# Designing a nanobody against a bacterial four helix bundle protein

The target was a four helix bundle protein from bacteria.

Target sequence: MFKFQRLNVWVKAKDYSRELFLIANRLPSSYRFSFADQLIRAGLSITNNIAEGTGRLTSLEQRNFYNMAKGSVYETVNILIVLSEEGFVKSENLDGMVDGADEISKMLTGLINRK

Starting nanobody, numbered sequentially: QVQLQESGGGLVQPGGSLRLSCAASGSVSDLFWMGWYRQPPGKQREWVATIARYGGTEYADSVKGRFAISRDNAKNTVYLQMNDLKPEDTAVYYCNADENEELSWGQGTQVTVSS

This is the structural model for those sequences.
């Protein structure tokens, strides 16, 4: 079992990204080459950066990767808000996703500020 | 292991409403999918509705627009609001949850729609 698999933030980010992929898969074809691709890439970047951070030797390197993961969380929230305004994400689903994103962002901030 | 406890079934007239609840207990921190299935008299169990951790929903065509699934992650509880009930909705309703690719099932609650 790898180090990142024991992190609660990684488990939550995996589930958050899984729901992002479900949303992307439901988008009409006119949205697939821009919004869907960007959403999938940003979602995967969250879990990738967390996992890579746990494999780094120095605290500075680890914090850099956790900060990049946090940035990717913000990117997914931006895309979700835009999709919701276009009618592709119901308001209840947007609210749930934003709550999940906020939780993950706070957990990443805690890891970044850990001494 | 997850334990599921359903409630809210009963006898209702056509056009009426019922709200089913399903409380999850035990190892509930990782529940991504929760949902409802039903088994009409003499028929195979059929899918009704599913909800993802962050609020994404899917419905069987036969219940779209009449049923609404929701969840309260703080209480680890999923709900099924059933409106405009029809005699063909008569069934035993089962809650389920997916924990690490292991399906857990409740014992079922009877819903009877009859004049």
């Amino acid at each position: 079992m790898f180090k990142f698999q024991r992190l609660n933030v990684w488990v939550k980010a995996k589930d958050y990204s899984r729901e992002l992929f479900l949303i992307a898969n439901r988008l009409p074809s006119s949205y697939r080459f821009s919004f869907a691709d960007q959403l999938i890439r940003a979602g995967l970047s969250i879990t990738n950066n967390i996992a890579e951070g746990t494999g780094r030797l120095t605290s500075l390197e680890q914090r850099n990767f956790y900060n990049m993961a946090k940035g990717s969380v913000y990117e997914t929230v931006n895309i979700l808000i835009v999709l919701s305004e276009e009618g592709f994400v119901k308001s209840e689903n947007l609210d749930g996703m934003v709550d999940g994103a906020d939780e993950i962002s706070k957990m990443l901030t805690g890891l970044i500020n850990r001494k | 292991q997850v334990q599921l406890q359903e409630s809210g079934g009963g006898l209702v007239q056509p056009g009426g409403s019922l709200r089913l609840s399903c409380a999850a207990s035990g190892s509930v921190s990782d529940l991504f999918w929760m949902g409802w299935y039903r088994q009409p008299p003499g028929k195979q169990r059929e899918w009704v509705a599913t909800i993802a951790r962050y609020g994404g929903t899917e419905y069987a065509d036969s219940v779209k627009g009449r049923f609404a699934i929701s969840r309260d992650n703080a209480k680890n509880t999923v709900y099924l609001q059933m409106n405009d009930l029809k005699p063909e909705d008569t069934a035993v309703y089962y809650c389920n949850a997916d924990e690490n690719e292991e399906l857990s099932w409740g014992q079922g609650t009877q819903v009877t729609v009859s004049s």

All structures and binding effects described here came from computational prediction, not laboratory measurement.

## The CDR2 loop

The first mutant paired Ala52Glu with Tyr54Phe in the nanobody's CDR2 and was inferior by the score. Neither it nor the starting design settled convincingly on the target, so contacts could not explain the difference. The starting design remained the baseline, the best design so far.

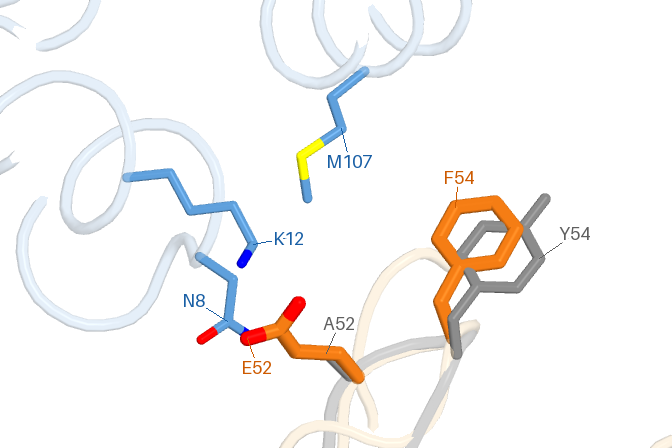
Ala52Glu and Tyr54Phe near target Asn8, Lys12 and Met107, with the old binder laid onto the new pose, old side chains gray, new ones orange and target residues blue. Each close-up shows one of several predicted models, with close polar atoms joined by dashes; the text counts only contacts that most of the models share.

Arg53Lys, in the same loop, was expected to help. A credible pose emerged, with Lys53 lying against target Asp15 and forming a salt bridge to it. Both side chains are positive, so lysine's smaller tip may simply have fitted better. This mutant became the baseline.

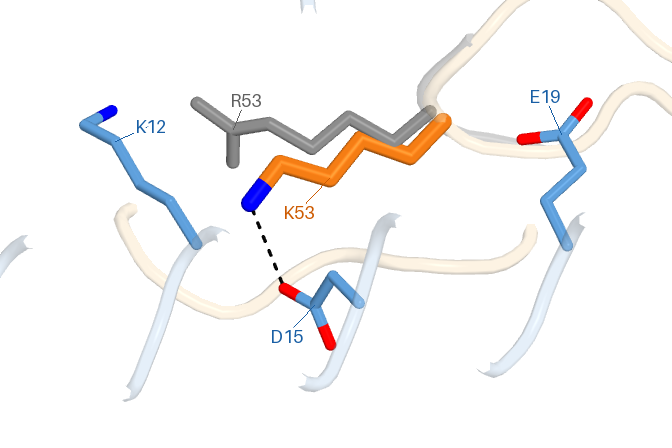
Arg53Lys with target Lys12, Asp15 and Glu19.

Ala52Val was far inferior by the score and was dropped. Ala52 had rested against target Glu19, and with valine the pose became uncertain. The extra bulk perhaps fitted poorly in this version of the loop.

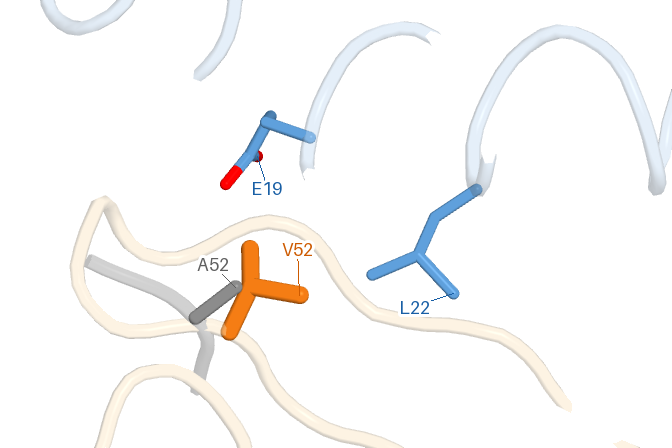
Ala52Val beside target Glu19 and Leu22.

Ala52Val returned with Gly56Leu and Glu58Leu, a combination expected to help greatly. Val52 now touched target Leu22 as well as Glu19. Leu56 kept glycine's backbone hydrogen bond to Glu19 and added packing against target Glu19, Leu22, Ile23 and Arg26. Position 58 traded a salt bridge with Arg26 for packing against it.

Elsewhere, the nanobody's Lys53 gained a backbone hydrogen bond to Glu19 and its Asp98 a salt bridge to target Arg18, while its Trp33 left Leu22. Covering the target's hydrophobic patch plausibly drove the gain, and valine's effect evidently depended on its neighbors. All three mutations were carried forward.

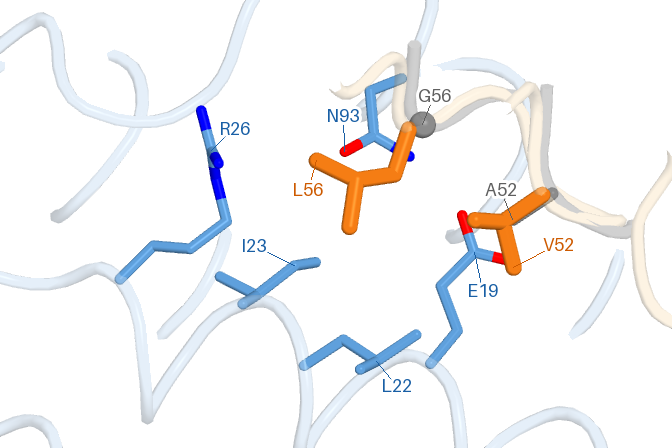
Gly56Leu and Ala52Val with target Glu19, Leu22, Ile23, Arg26 and Asn93.

Leu56Trp was expected to hurt badly. No reliable pose remained, suggesting that the large, rigid indole could not occupy leucine's place beside target Leu22 and Ile23. Leucine stayed.

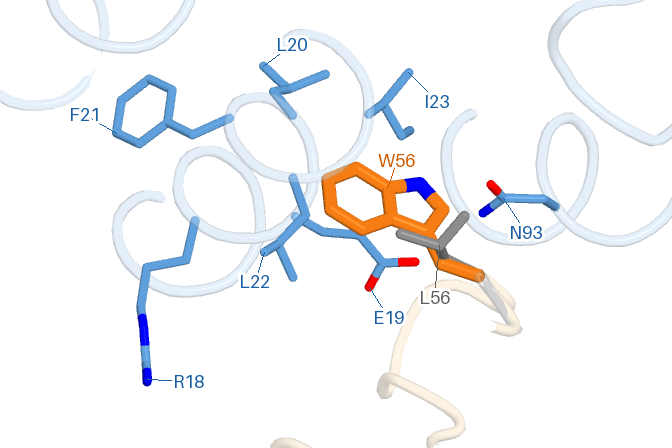
Leu56Trp laid onto the earlier pose, near target Glu19, Leu22, Ile23 and Asn93.

A mutant combining Lys53Glu, Leu56Thr and Thr57Pro proved far inferior by the score and was discarded. It had no dependable pose. Glutamate could repel target Asp15, threonine offered less hydrophobic surface, and proline could distort the loop where Thr57 had grazed target Arg26 and Lys90. Their effects could not be separated.

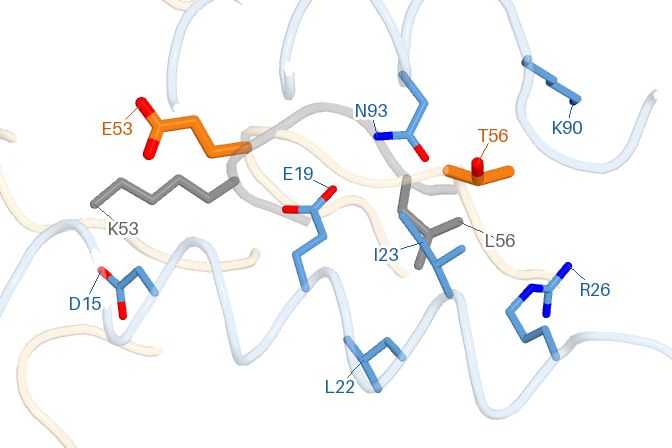
Leu56Thr and Lys53Glu laid onto the earlier pose, near target Asp15, Glu19, Leu22 and Ile23.

## Around target Arg18 and Leu22

In CDR1, Phe32Tyr was expected to hurt considerably. Phe32 had lain across target Asp15, Arg18, Glu19 and Leu22, and adding one hydroxyl left the placement unresolved. The site may have lacked room for that polar group, and the baseline stood.

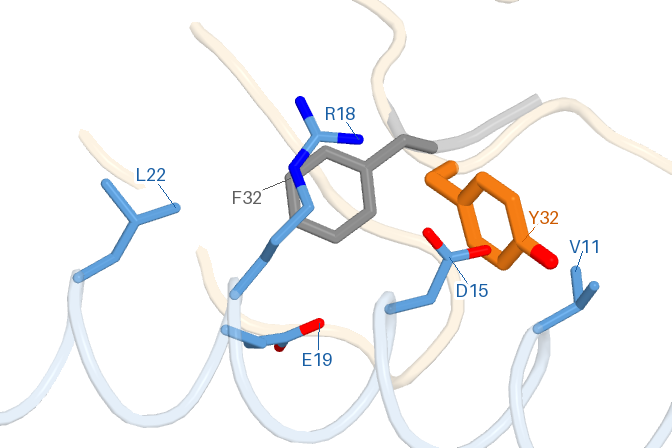
Phe32Tyr laid onto the earlier pose, with target Asp15, Arg18, Glu19 and Leu22.

The CDR2 mutation Leu56Ile scored as far inferior and was not kept. Isoleucine is as large and about as hydrophobic as leucine, yet the model could no longer place the nanobody with confidence. Branching nearer the backbone may have spoiled the fit against target Leu22 and Ile23.

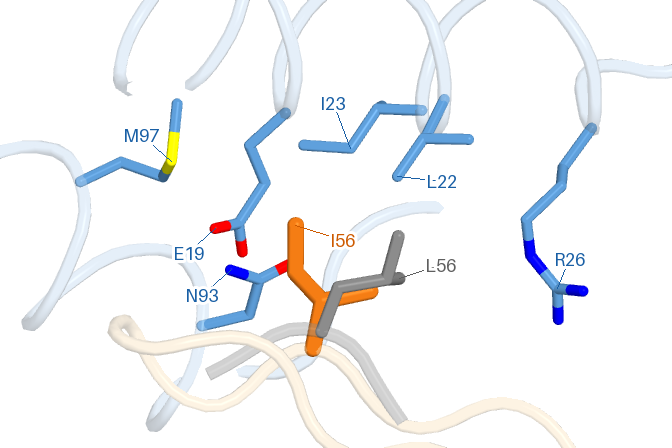
Leu56Ile laid onto the earlier pose, near target Glu19, Leu22, Ile23 and Arg26.

With Phe32Gln, too, the mutant was far inferior by the score. A flexible amide replaced the flat ring, and no clear pose survived. Together with the tyrosine result, this suggested that this stretch of target helix preferred a wholly nonpolar partner. Phe32 stayed.

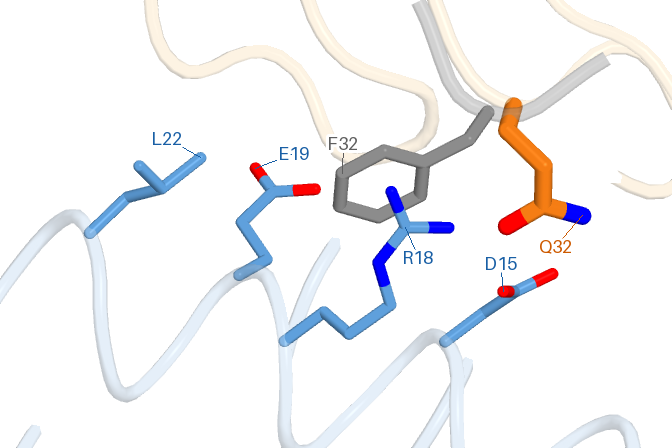
Phe32Gln laid onto the earlier pose, with target Asp15, Arg18, Glu19 and Leu22.

Asp98Tyr, in CDR3, was expected to hurt severely and was set aside. It removed the acid that had paired with target Arg18, and the pose became doubtful. Both the lost charge and the added bulk may have contributed.

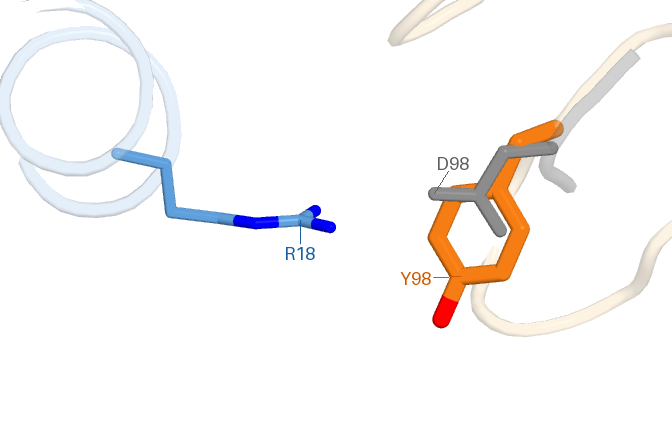
Asp98Tyr laid onto the earlier pose, beside target Arg18.

The score rated Val52Lys far inferior, leaving the baseline unchanged. Valine had nestled against target Glu19 and Leu22. Lysine might in principle pair with that glutamate, but no trustworthy pose formed, perhaps because a long, charged chain did not suit the space.

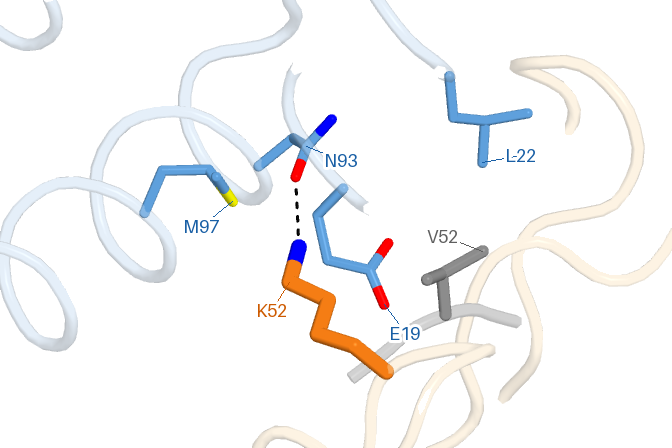
Val52Lys with target Glu19, Leu22, Asn93 and Met97.

## The rim and center of the interface

Trp33Tyr in CDR1 and Thr57Ile in CDR2 were together superior by the score. Position 33 had no consistent target contact before or after, and position 57 lost its faint touch on target Arg26 and Lys90. The contacts did not explain the gain, but both mutations joined the baseline.

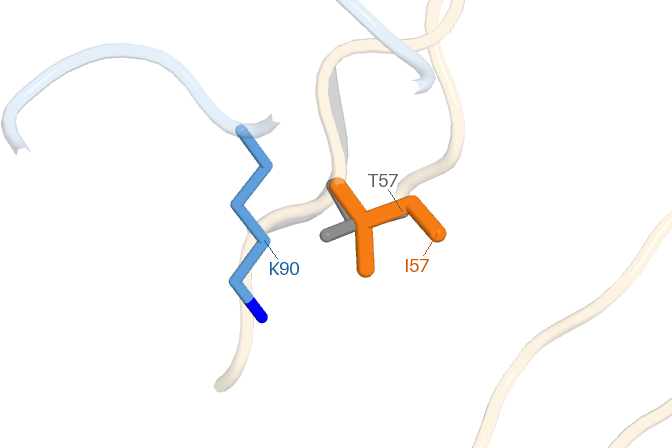
Thr57Ile near target Lys90.

Asp98Gly was expected to hurt and was not retained. Glycine made no lasting target contact, although the nanobody's neighboring Glu99 took over the salt bridge to target Arg18. That replacement may have softened the loss, which was milder than with tyrosine on the earlier baseline.

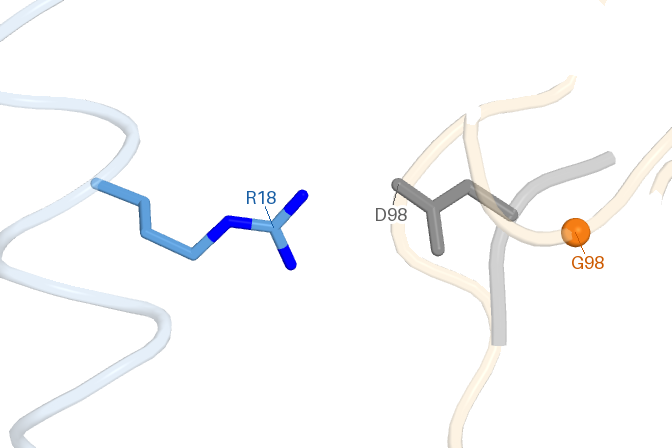
Asp98Gly near target Arg18.

Combining Phe32His, Val52Gly and Tyr54Ser gave a mutant far inferior by the score, so it was dropped. Phe32 and Val52 had both covered target Glu19 and Leu22. Tyr54 had packed against target Tyr16, Glu19, Gly96, Met97 and Gly100, with backbone hydrogen bonds to Glu19 and Asn93. Smaller or more polar replacements left no convincing pose, though no single one could be blamed.

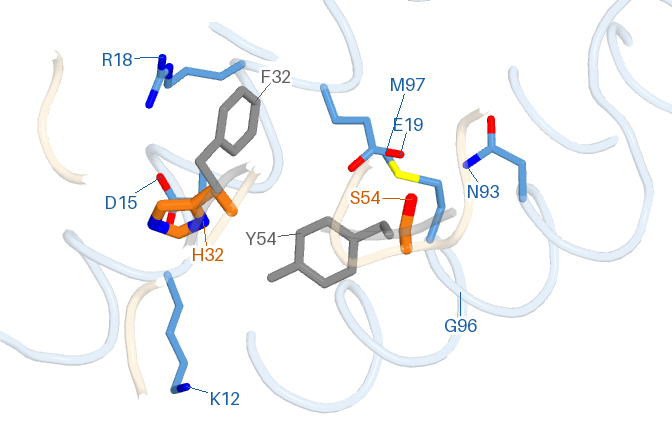
Tyr54Ser and Phe32His laid onto the earlier pose, near target Asp15, Arg18, Glu19, Asn93 and Met97.

On its own, Leu56Thr was expected to hurt. Threonine preserved the backbone hydrogen bond and packing at target Glu19, and added hydrogen bonds to Glu19 and Asn93, but lost touch with Leu22 and Ile23. The new polar bonds apparently could not repay the lost hydrophobic packing, so leucine remained.

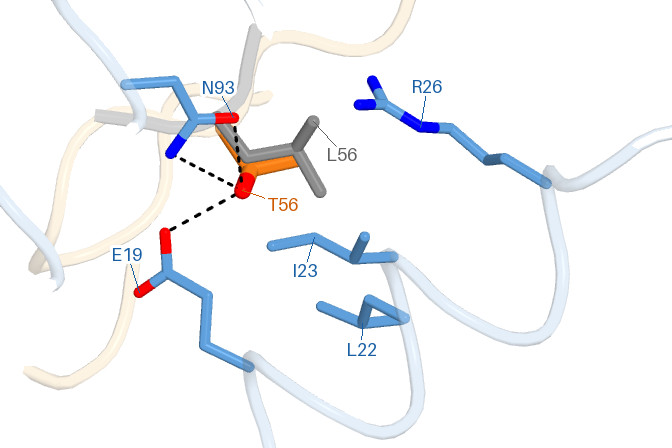
Leu56Thr with target Glu19, Leu22, Ile23, Arg26 and Asn93.

Tyr54Leu came out far inferior by the score and was rejected. Tyrosine had spanned two target helices, from Tyr16 and Glu19 to Gly96, Met97 and Gly100, and without it the pose was indeterminate. Glycines leave a shallow hollow on a helix, which a flat ring probably filled better than branched leucine.

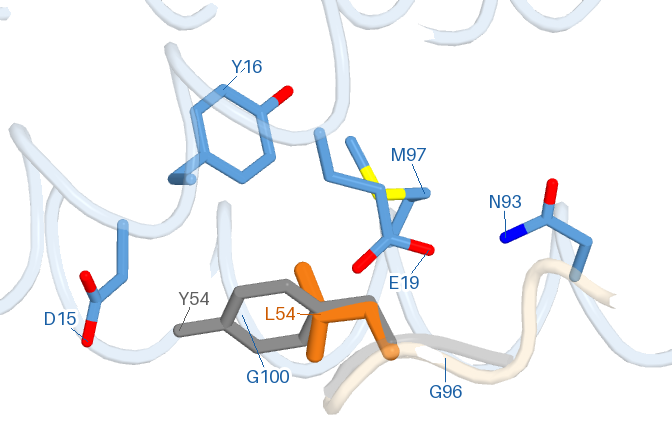
Tyr54Leu laid onto the earlier pose, among target Tyr16, Glu19, Gly96, Met97 and Gly100.

## CDR1 and CDR3 near target Asp15

Ser29Thr, in CDR1, was expected to help and entered the baseline. Neither residue held a contact with the target. The one new feature, the nanobody's Asp30 approaching the like-charged target Asp15, did not account for the improvement.

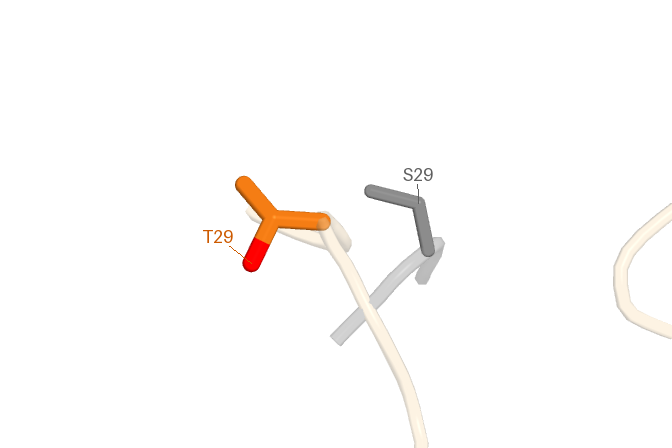
Ser29Thr, with the old binder laid onto the new pose and no target residue close enough to draw.

Asp30Arg in CDR1, with Glu101Asp and Glu102Arg in CDR3, was superior by the score. Asp30 had formed a salt bridge with target Lys12 while sitting near Asp15. Arg30 instead bridged to Asp15 and packed against it and target Val11, although it lay close to the positive target Lys14.

Glu101 had only brushed target Lys14 and Arg18, whereas Asp101 formed a salt bridge with Lys14, at the price of nearing Asp15. Position 102 stayed off the interface. Better charge pairing may have outweighed the repulsions, but no mutation was tested alone. All three were kept.

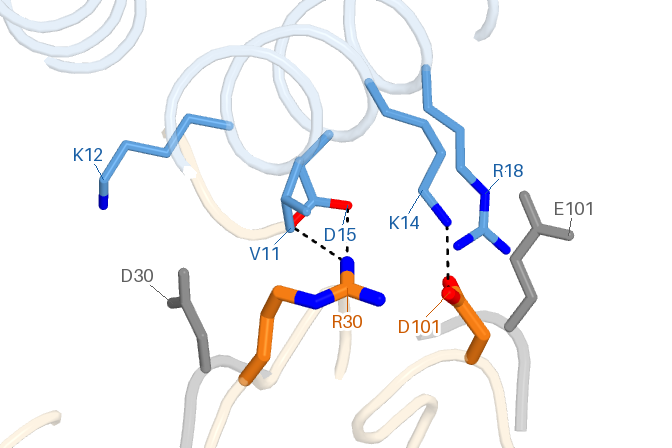
Asp30Arg and Glu101Asp with target Val11, Lys12, Lys14, Asp15 and Arg18.

## What this target wants from a binder

That last mutant was the best overall, far superior to the start by the score and with a confidently predicted interface.

Final sequence: QVQLQESGGGLVQPGGSLRLSCAASGSVTRLFYMGWYRQPPGKQREWVATIVKYGLILYADSVKGRFAISRDNAKNTVYLQMNDLKPEDTAVYYCNADENDRLSWGQGTQVTVSS

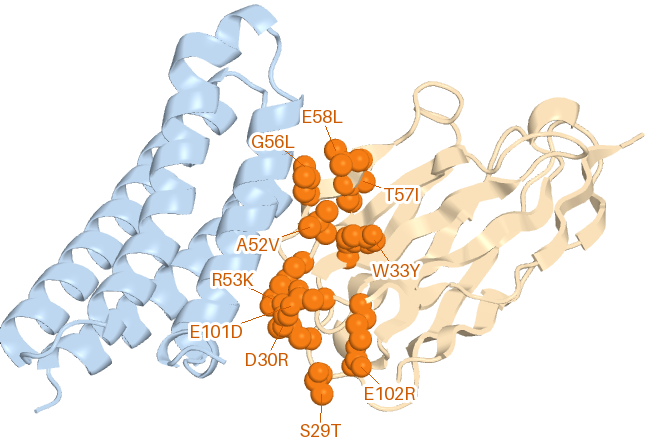
The final complex, with the target pale blue, the nanobody pale orange and side chains that differ from the start as orange spheres.

The predictions favored a closely fitted core around target Glu19, which made hydrogen bonds with the backbone of nanobody residues 53 to 56. Phe32 supplied a nonpolar ring across one helix, and Tyr54 a flat ring reaching a second. Compact Val52, favored only alongside the two new leucines, covered target Leu22. Leu56 covered Leu22 and Ile23, and Leu58 lay against target Arg26.

Around that core, the predictions favored complementary charges: Lys53 and Arg30 facing target Asp15, Asp98 facing Arg18, and Asp101 facing Lys14. They disfavored polar replacements at 32, a long charged chain at 52, loss of the ring at 54 and removal of the acid at 98. At 56, larger, more polar and differently branched side chains were all expected to bind less well than leucine.